Mutating a nanobody against a class I SAM-dependent methyltransferase

The target is a class I SAM-dependent methyltransferase, or possibly one domain of it: MTLLTETSLEPFIALLKAQGRHAVLDVCCGPGDDGLRFVQAGIHYTGVDPFDGNVRYAMARRLSVSVAEPSRLPFAANTFPAVWAVQSLEGLTADQAEDVMRELERVAEPGAPIAVVLP

The starting nanobody, numbered sequentially rather than by an antibody scheme, is: QVQLVESGGGSVQAGGSLRLSCVASGDTSSINLMGWFRQAPGKEREGVAALRTRSGRTYYADSVKGRFTVSLDNAKNTVYLQMNSLKPEDTALYYCAAASRIIIIGGGGFNADYWGQGTQVTVSA

This is the structural model for those sequences.
Amino acid sequence: MTLLTETSLEPFIALLKAQGRHAVLDVCCGPGDDGLRFVQAGIHYTGVDPFDGNVRYAMARRLSVSVAEPSRLPFAANTFPAVWAVQSLEGLTADQAEDVMRELERVAEPGAPIAVVLP
Amino acid sequence: QVQLVESGGGSVQAGGSLRLSCVASGDTSSINLMGWFRQAPGKEREGVAALRTRSGRTYYADSVKGRFTVSLDNAKNTVYLQMNSLKPEDTALYYCAAASRIIIIGGGGFNADYWGQGTQVTVSA
Repeated sequence: MTLLTETSLEPFIALLKAQGRHAVLDVCCGPGDDGLRFVQAGIHYTGVDPFDGNVRYAMARRLSVSVAEPSRLPFAANTFPAVWAVQSLEGLTADQAEDVMRELERVAEPGAPIAVVLP
Repeated sequence: QVQLVESGGGSVQAGGSLRLSCVASGDTSSINLMGWFRQAPGKEREGVAALRTRSGRTYYADSVKGRFTVSLDNAKNTVYLQMNSLKPEDTALYYCAAASRIIIIGGGGFNADYWGQGTQVTVSA
């Protein structure tokens, strides 16, 4: 899972640049490892994670992050031109995963790429 | 490994309909997304429609919404693309595609792991 995520991050960044997308929402961002890479690539970064410890760690790394549940994101519809959510569905039931997917789709701009790992 | 074989392409006049089929075989239990791309001569391949195999959720490119419908018959491991109200600009080589684990969904497109060989659709004025 972690290795697969690392392999997919660079292709996703390349896709964003090719499509002229300059911002990303990272859902279930953890301690911010992917966030550092997005910032390095010049992409405006917003992250959320349900666990306060992860958010505090990512904030200490100077990332723009906040605490939020992936099934109830604190953003308006059609806000982000890209969504990186490769950790957001881990361990969920099918119904729980669908709730998260609905939120990811809601906050994404029409046609925006949404990256997830399906169970 | 997964193999995808398309069929159902052909020639039709504008306003007509065609139904494409794609049969999946091999290790299909790992497939989480199936769908269709198309490529017209001299153009980049573009996503057309996609379907999440477990939930049935569908996604479409804006250019085909309301005209095309993607569906899946799990018993036959077959995904369909029903194309109605066809236009000359729908002329292209249509590819079946599938993805297993990491899915990048944008409109009707996704990051496919497996591709079919393509079936030609030609729409005359």

All structures and outcomes here are computed predictions, and none is an experimental measurement.

The first mutant carries R101->Y in CDR3, where the arginine lies against target L4 and shares a backbone hydrogen bond with target L118. Predicted binding is reduced. The tyrosine only grazes target V116 and L118, and the backbone bond is gone, suggesting that the ring displaces the main chain.

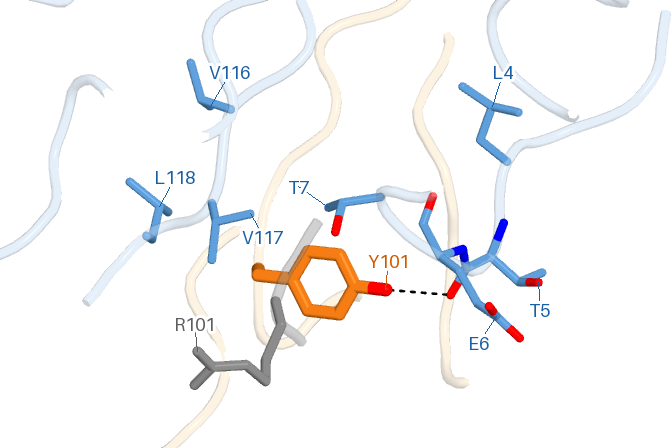
R101->Y is shown near target L4, V116 and L118, with the old side chain gray, the new one orange and target residues blue. Throughout, dashed lines are the polar contacts of just the one model drawn; only those that persist from model to model count as bonds in the text.

Next, S55->R and Y59->H are made together in CDR2. The serine brushes target E98, while the tyrosine rests on target E105 and hydrogen bonds to it. Predicted binding is far weaker. The mutant cannot be placed reliably on the target, and the effects of the two mutations cannot be separated.

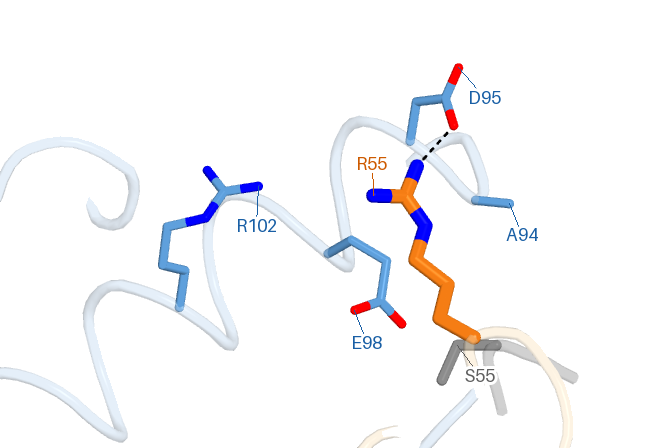
S55->R is shown with target A94, D95, E98 and R102.

In CDR1, N32->F replaces an asparagine that sits against target L118. This mutant underperforms badly in silico. Although a phenyl ring might seem a natural partner for leucine, no dependable bound structure emerges, so there are no contacts to explain the loss.

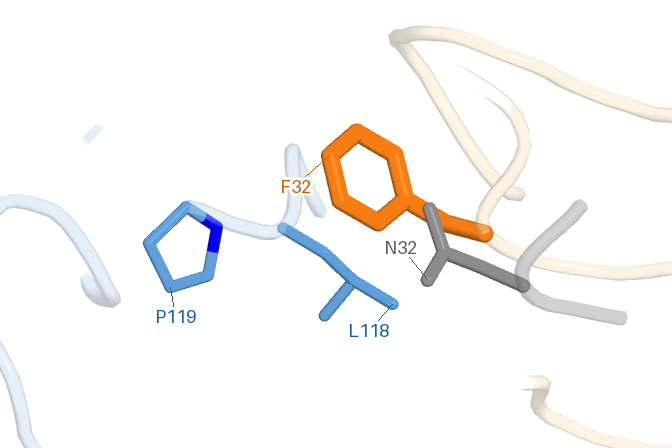
N32->F appears beside target L118 and P119.

The same asparagine changes in N32->R, paired with I102->Y in CDR3, where the isoleucine touches target L4, S8 and V117. Predicted binding is improved, and this mutant replaces the starting design as the parent. Binder R32 keeps the target L118 contact and adds a hydrogen bond to the backbone of target P119. Binder Y102 spreads over target S8, W84, V86, A115 and V117, and its neighbors R101 and V116-facing I103 gain contacts too. Arginine's reach and tyrosine's broad surface could both help, but neither is tested alone here.

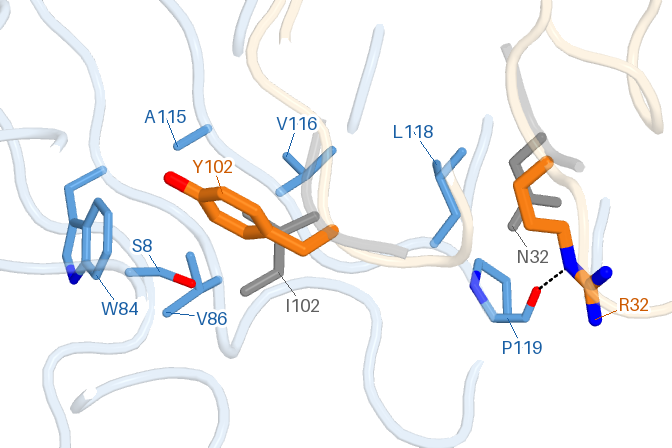
I102->Y and N32->R are shown with target S8, W84, V86, L118 and P119.

R32->G removes the side chain that meets target L118 and P119. The mutant underperforms the parent in silico. Glycine hardly reaches the leucine and makes no bond to the proline. Binder I105 gains contacts with target E105 and I114, but apparently these do not compensate.

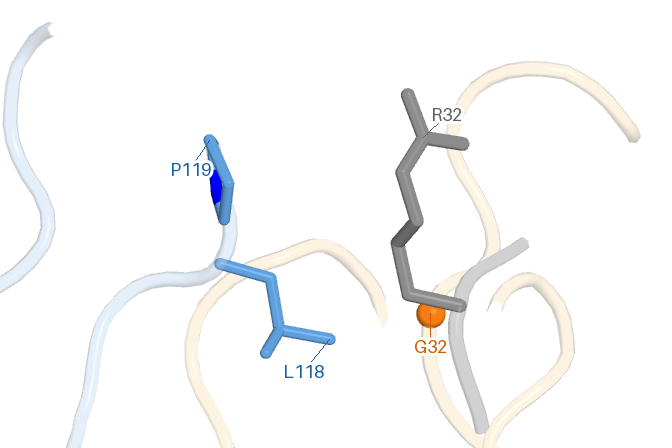
R32->G appears with target L118 and P119.

Another mutant restores the original asparagine opposite target L118 with R32->N and adds R57->N in CDR2, where the arginine forms a salt bridge with target E105. Predicted binding is weaker. Binder N32 touches target L118 without bonding to P119, and the short, neutral N57 scarcely reaches target E105. Either missing interaction could account for the decline.

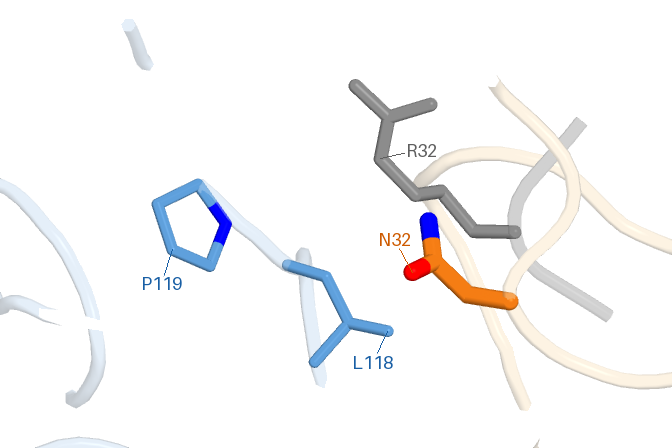
R32->N is drawn beside target L118 and P119.

R32->Y puts an aromatic ring in place of the arginine that contacts target L118 and P119. Predicted binding is essentially unchanged, and the parent keeps R32. The tyrosine lies on target L118 without the P119 bond. Elsewhere, binder Y59 loses its hydrogen bond while I105 gains packing. Nonpolar contact may offset the missing bonds. The earlier phenylalanine result, obtained in a different parent, therefore does not rule out rings here.

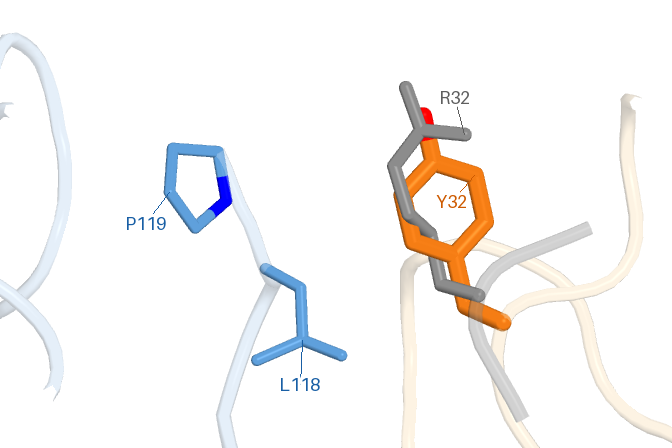
R32->Y is shown next to target L118 and P119.

Y59->F deletes just the hydroxyl that hydrogen bonds to target E105. This reduces predicted binding. The remaining ring makes only glancing contact with the glutamate, which suggests that tyrosine's value lies in donating a hydrogen bond to the carboxylate.

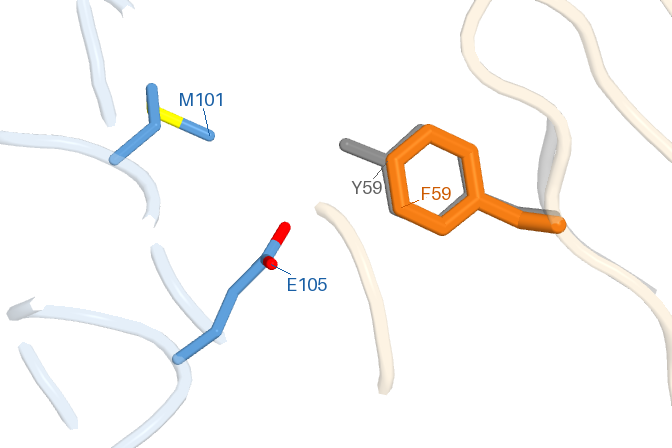
Y59->F appears with target M101 and E105.

I103->Y alters a CDR3 residue that pairs its backbone with target V116 and packs against target V116 and L118. Predicted binding is weaker than the parent's. Tyrosine preserves those contacts, but binder Y102 loses target A115, and binder G107 loses backbone hydrogen bonds to target Q19 and G111. The larger side chain may fit only by shifting the rest of the loop.

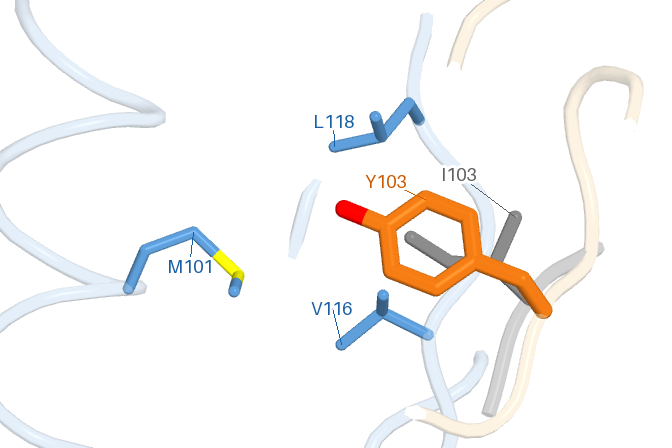
I103->Y is drawn with target M101, V116 and L118.

S100->G changes a CDR3 serine that has no consistent contact with the target. The mutant outperforms the parent in silico and takes its place. Glycine makes no consistent contact either, so the contacts do not explain the gain. Its backbone freedom might help the adjoining residues settle against the target.

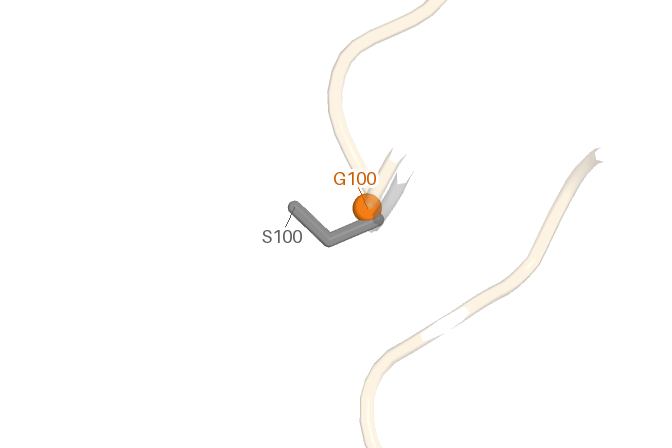
S100->G is shown with no target residue near enough to draw.

Further along CDR3, I104->G removes a side chain nestled against target F12, L15, P113 and A115. Predicted binding is sharply reduced. Glycine merely skims target I114 and A115, and binder G107 loses its bond to target Q19. The likely cost is leaving a hydrophobic patch uncovered, perhaps along with a looser loop.

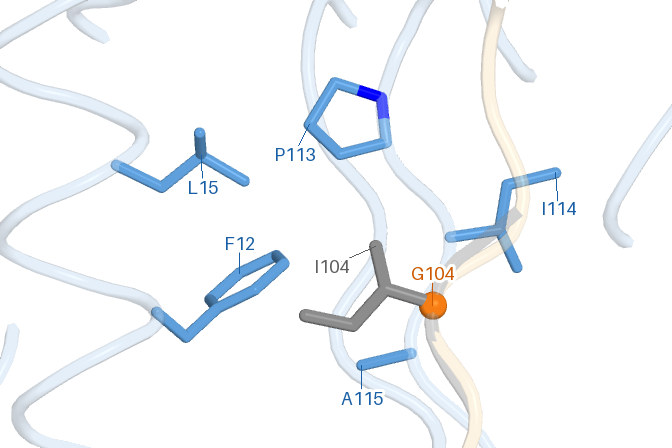
I104->G appears among target F12, L15, P113, I114 and A115.

S55->G trims the CDR2 serine that lightly touches target E98. The result is weaker predicted binding. Glycine has no lasting target contact, but so small a contact change explains little. The serine may help maintain the loop's shape.

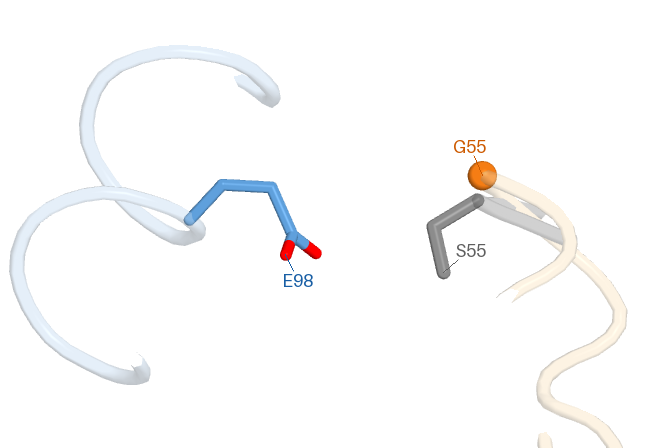
S55->G is shown near target E98.

I103->V shortens by one carbon the side chain lying on target V116 and L118. Predicted binding is much stronger, and this mutant becomes the parent. Valine retains the backbone bond to target V116 and the packing against L118, but no longer packs against V116. Binder Y59 gains packing with target E105, while binder R101 and Y102 shed some contacts. These changes do not readily explain so large a gain. Given the tyrosine result here, a compact, beta-branched residue may let the two backbones pair more comfortably.

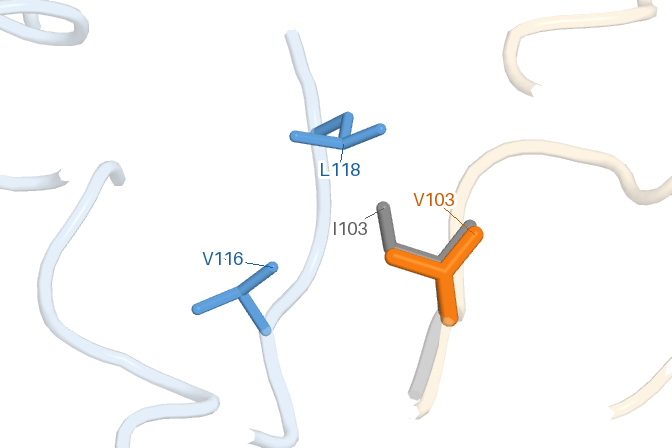
I103->V appears beside target V116 and L118.

R57->Y and I104->M together change the arginine bridged to target E105 and the isoleucine covering target F12, L15, P113 and A115. The pair underperforms in silico. Binder Y57 touches and hydrogen bonds to target E105, M104 covers the same hydrophobic patch, and binder R52 gains a salt bridge to target E105. Losing the charge at binder position 57 or introducing a more flexible chain at 104 could be responsible.

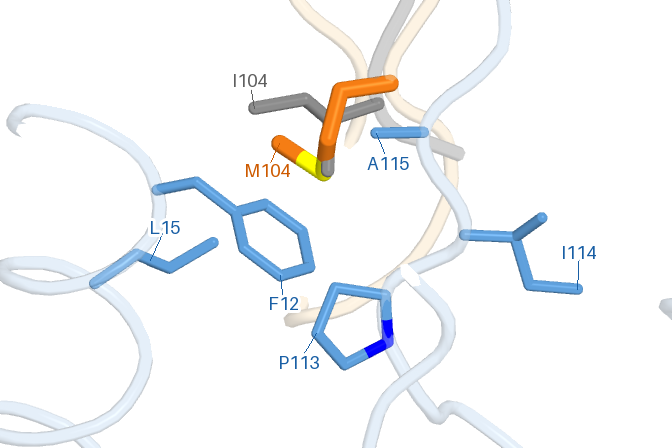
I104->M is drawn with target F12, L15, P113, I114 and A115.

I104->K comes with I105->S, changing the isoleucine on that hydrophobic patch and its neighbor, whose backbone pairs with target I114. Predicted binding is greatly reduced. No reliable complex is obtained. Burying a charged lysine among nonpolar residues is probably costly, though serine's lower preference for a strand conformation may contribute.

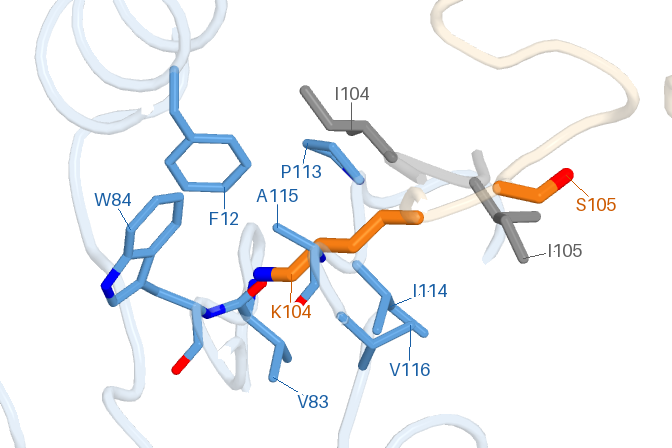
I104->K and I105->S are overlaid on the parent's pose near target F12, W84, P113, I114 and A115.

I104->P replaces the same patch-covering isoleucine, while G107->A adds a methyl group to a CDR3 residue that grazes target G111. This mutant severely underperforms the parent in silico, and its placement on the target is uncertain. Proline restricts the backbone and lacks an amide hydrogen, so it could disrupt the pairing on either side, but the alanine's share is unknown.

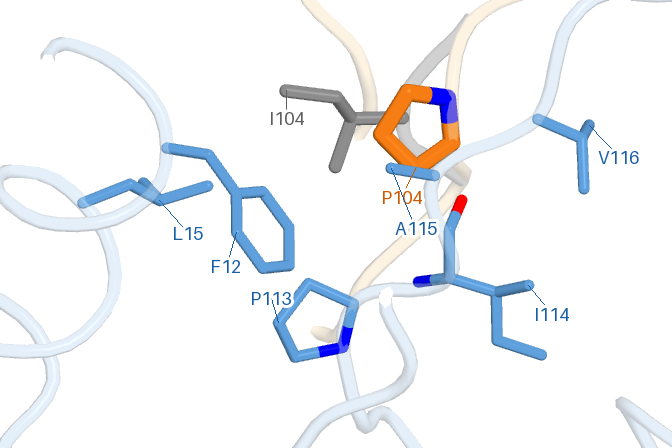
I104->P is overlaid on the parent's pose near target F12, L15 and P113 through V116.

The best design overall carries N32->R, S100->G, I102->Y and I103->V, with a confidently modelled interface and far stronger predicted binding than the start. Its sequence is: QVQLVESGGGSVQAGGSLRLSCVASGDTSSIRLMGWFRQAPGKEREGVAALRTRSGRTYYADSVKGRFTVSLDNAKNTVYLQMNSLKPEDTALYYCAAAGRYVIIGGGGFNADYWGQGTQVTVSA

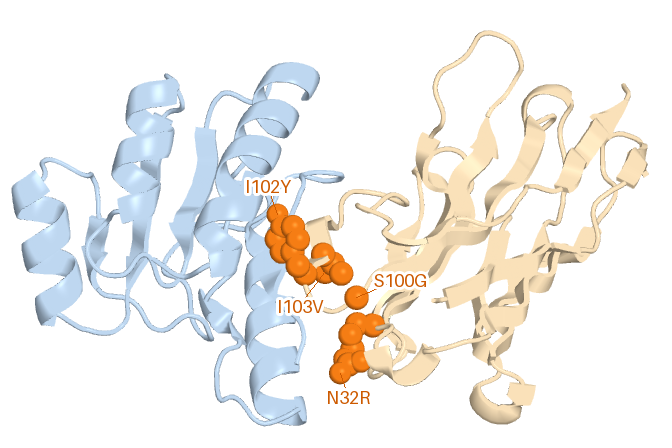
The whole final complex shows the target in pale blue, the binder in pale orange and the side chains that differ from the start as orange spheres.

The predictions favor a CDR3 that runs alongside the target's strand, with binder residues 101, 103 and 105 forming backbone hydrogen bonds to target L118, V116 and I114, respectively. In this stretch they prefer arginine to tyrosine at 101, a compact valine at 103, and isoleucine at 104 to cover target F12, L15, P113 and A115. Glycine is favored at binder position 100. Binder Y102 lies against target S8 and V86, although its separate contribution is untested.

Around this core, the predictions favor arginine or tyrosine at binder position 32 against target L118. The target's acidic residues are met by charge and hydrogen bond donors: binder R52, never varied, pairs with target E98, while binder R57 and the hydroxyl of Y59 engage target E105. The predictions discourage removing that hydroxyl, adding bulk at binder position 103, or placing glycine at 32, 55 or 104. Phenylalanine at 32 is disfavored in the starting design. A neutral residue at 57, and lysine or proline at 104, also look unfavorable, though that evidence comes only from double mutants.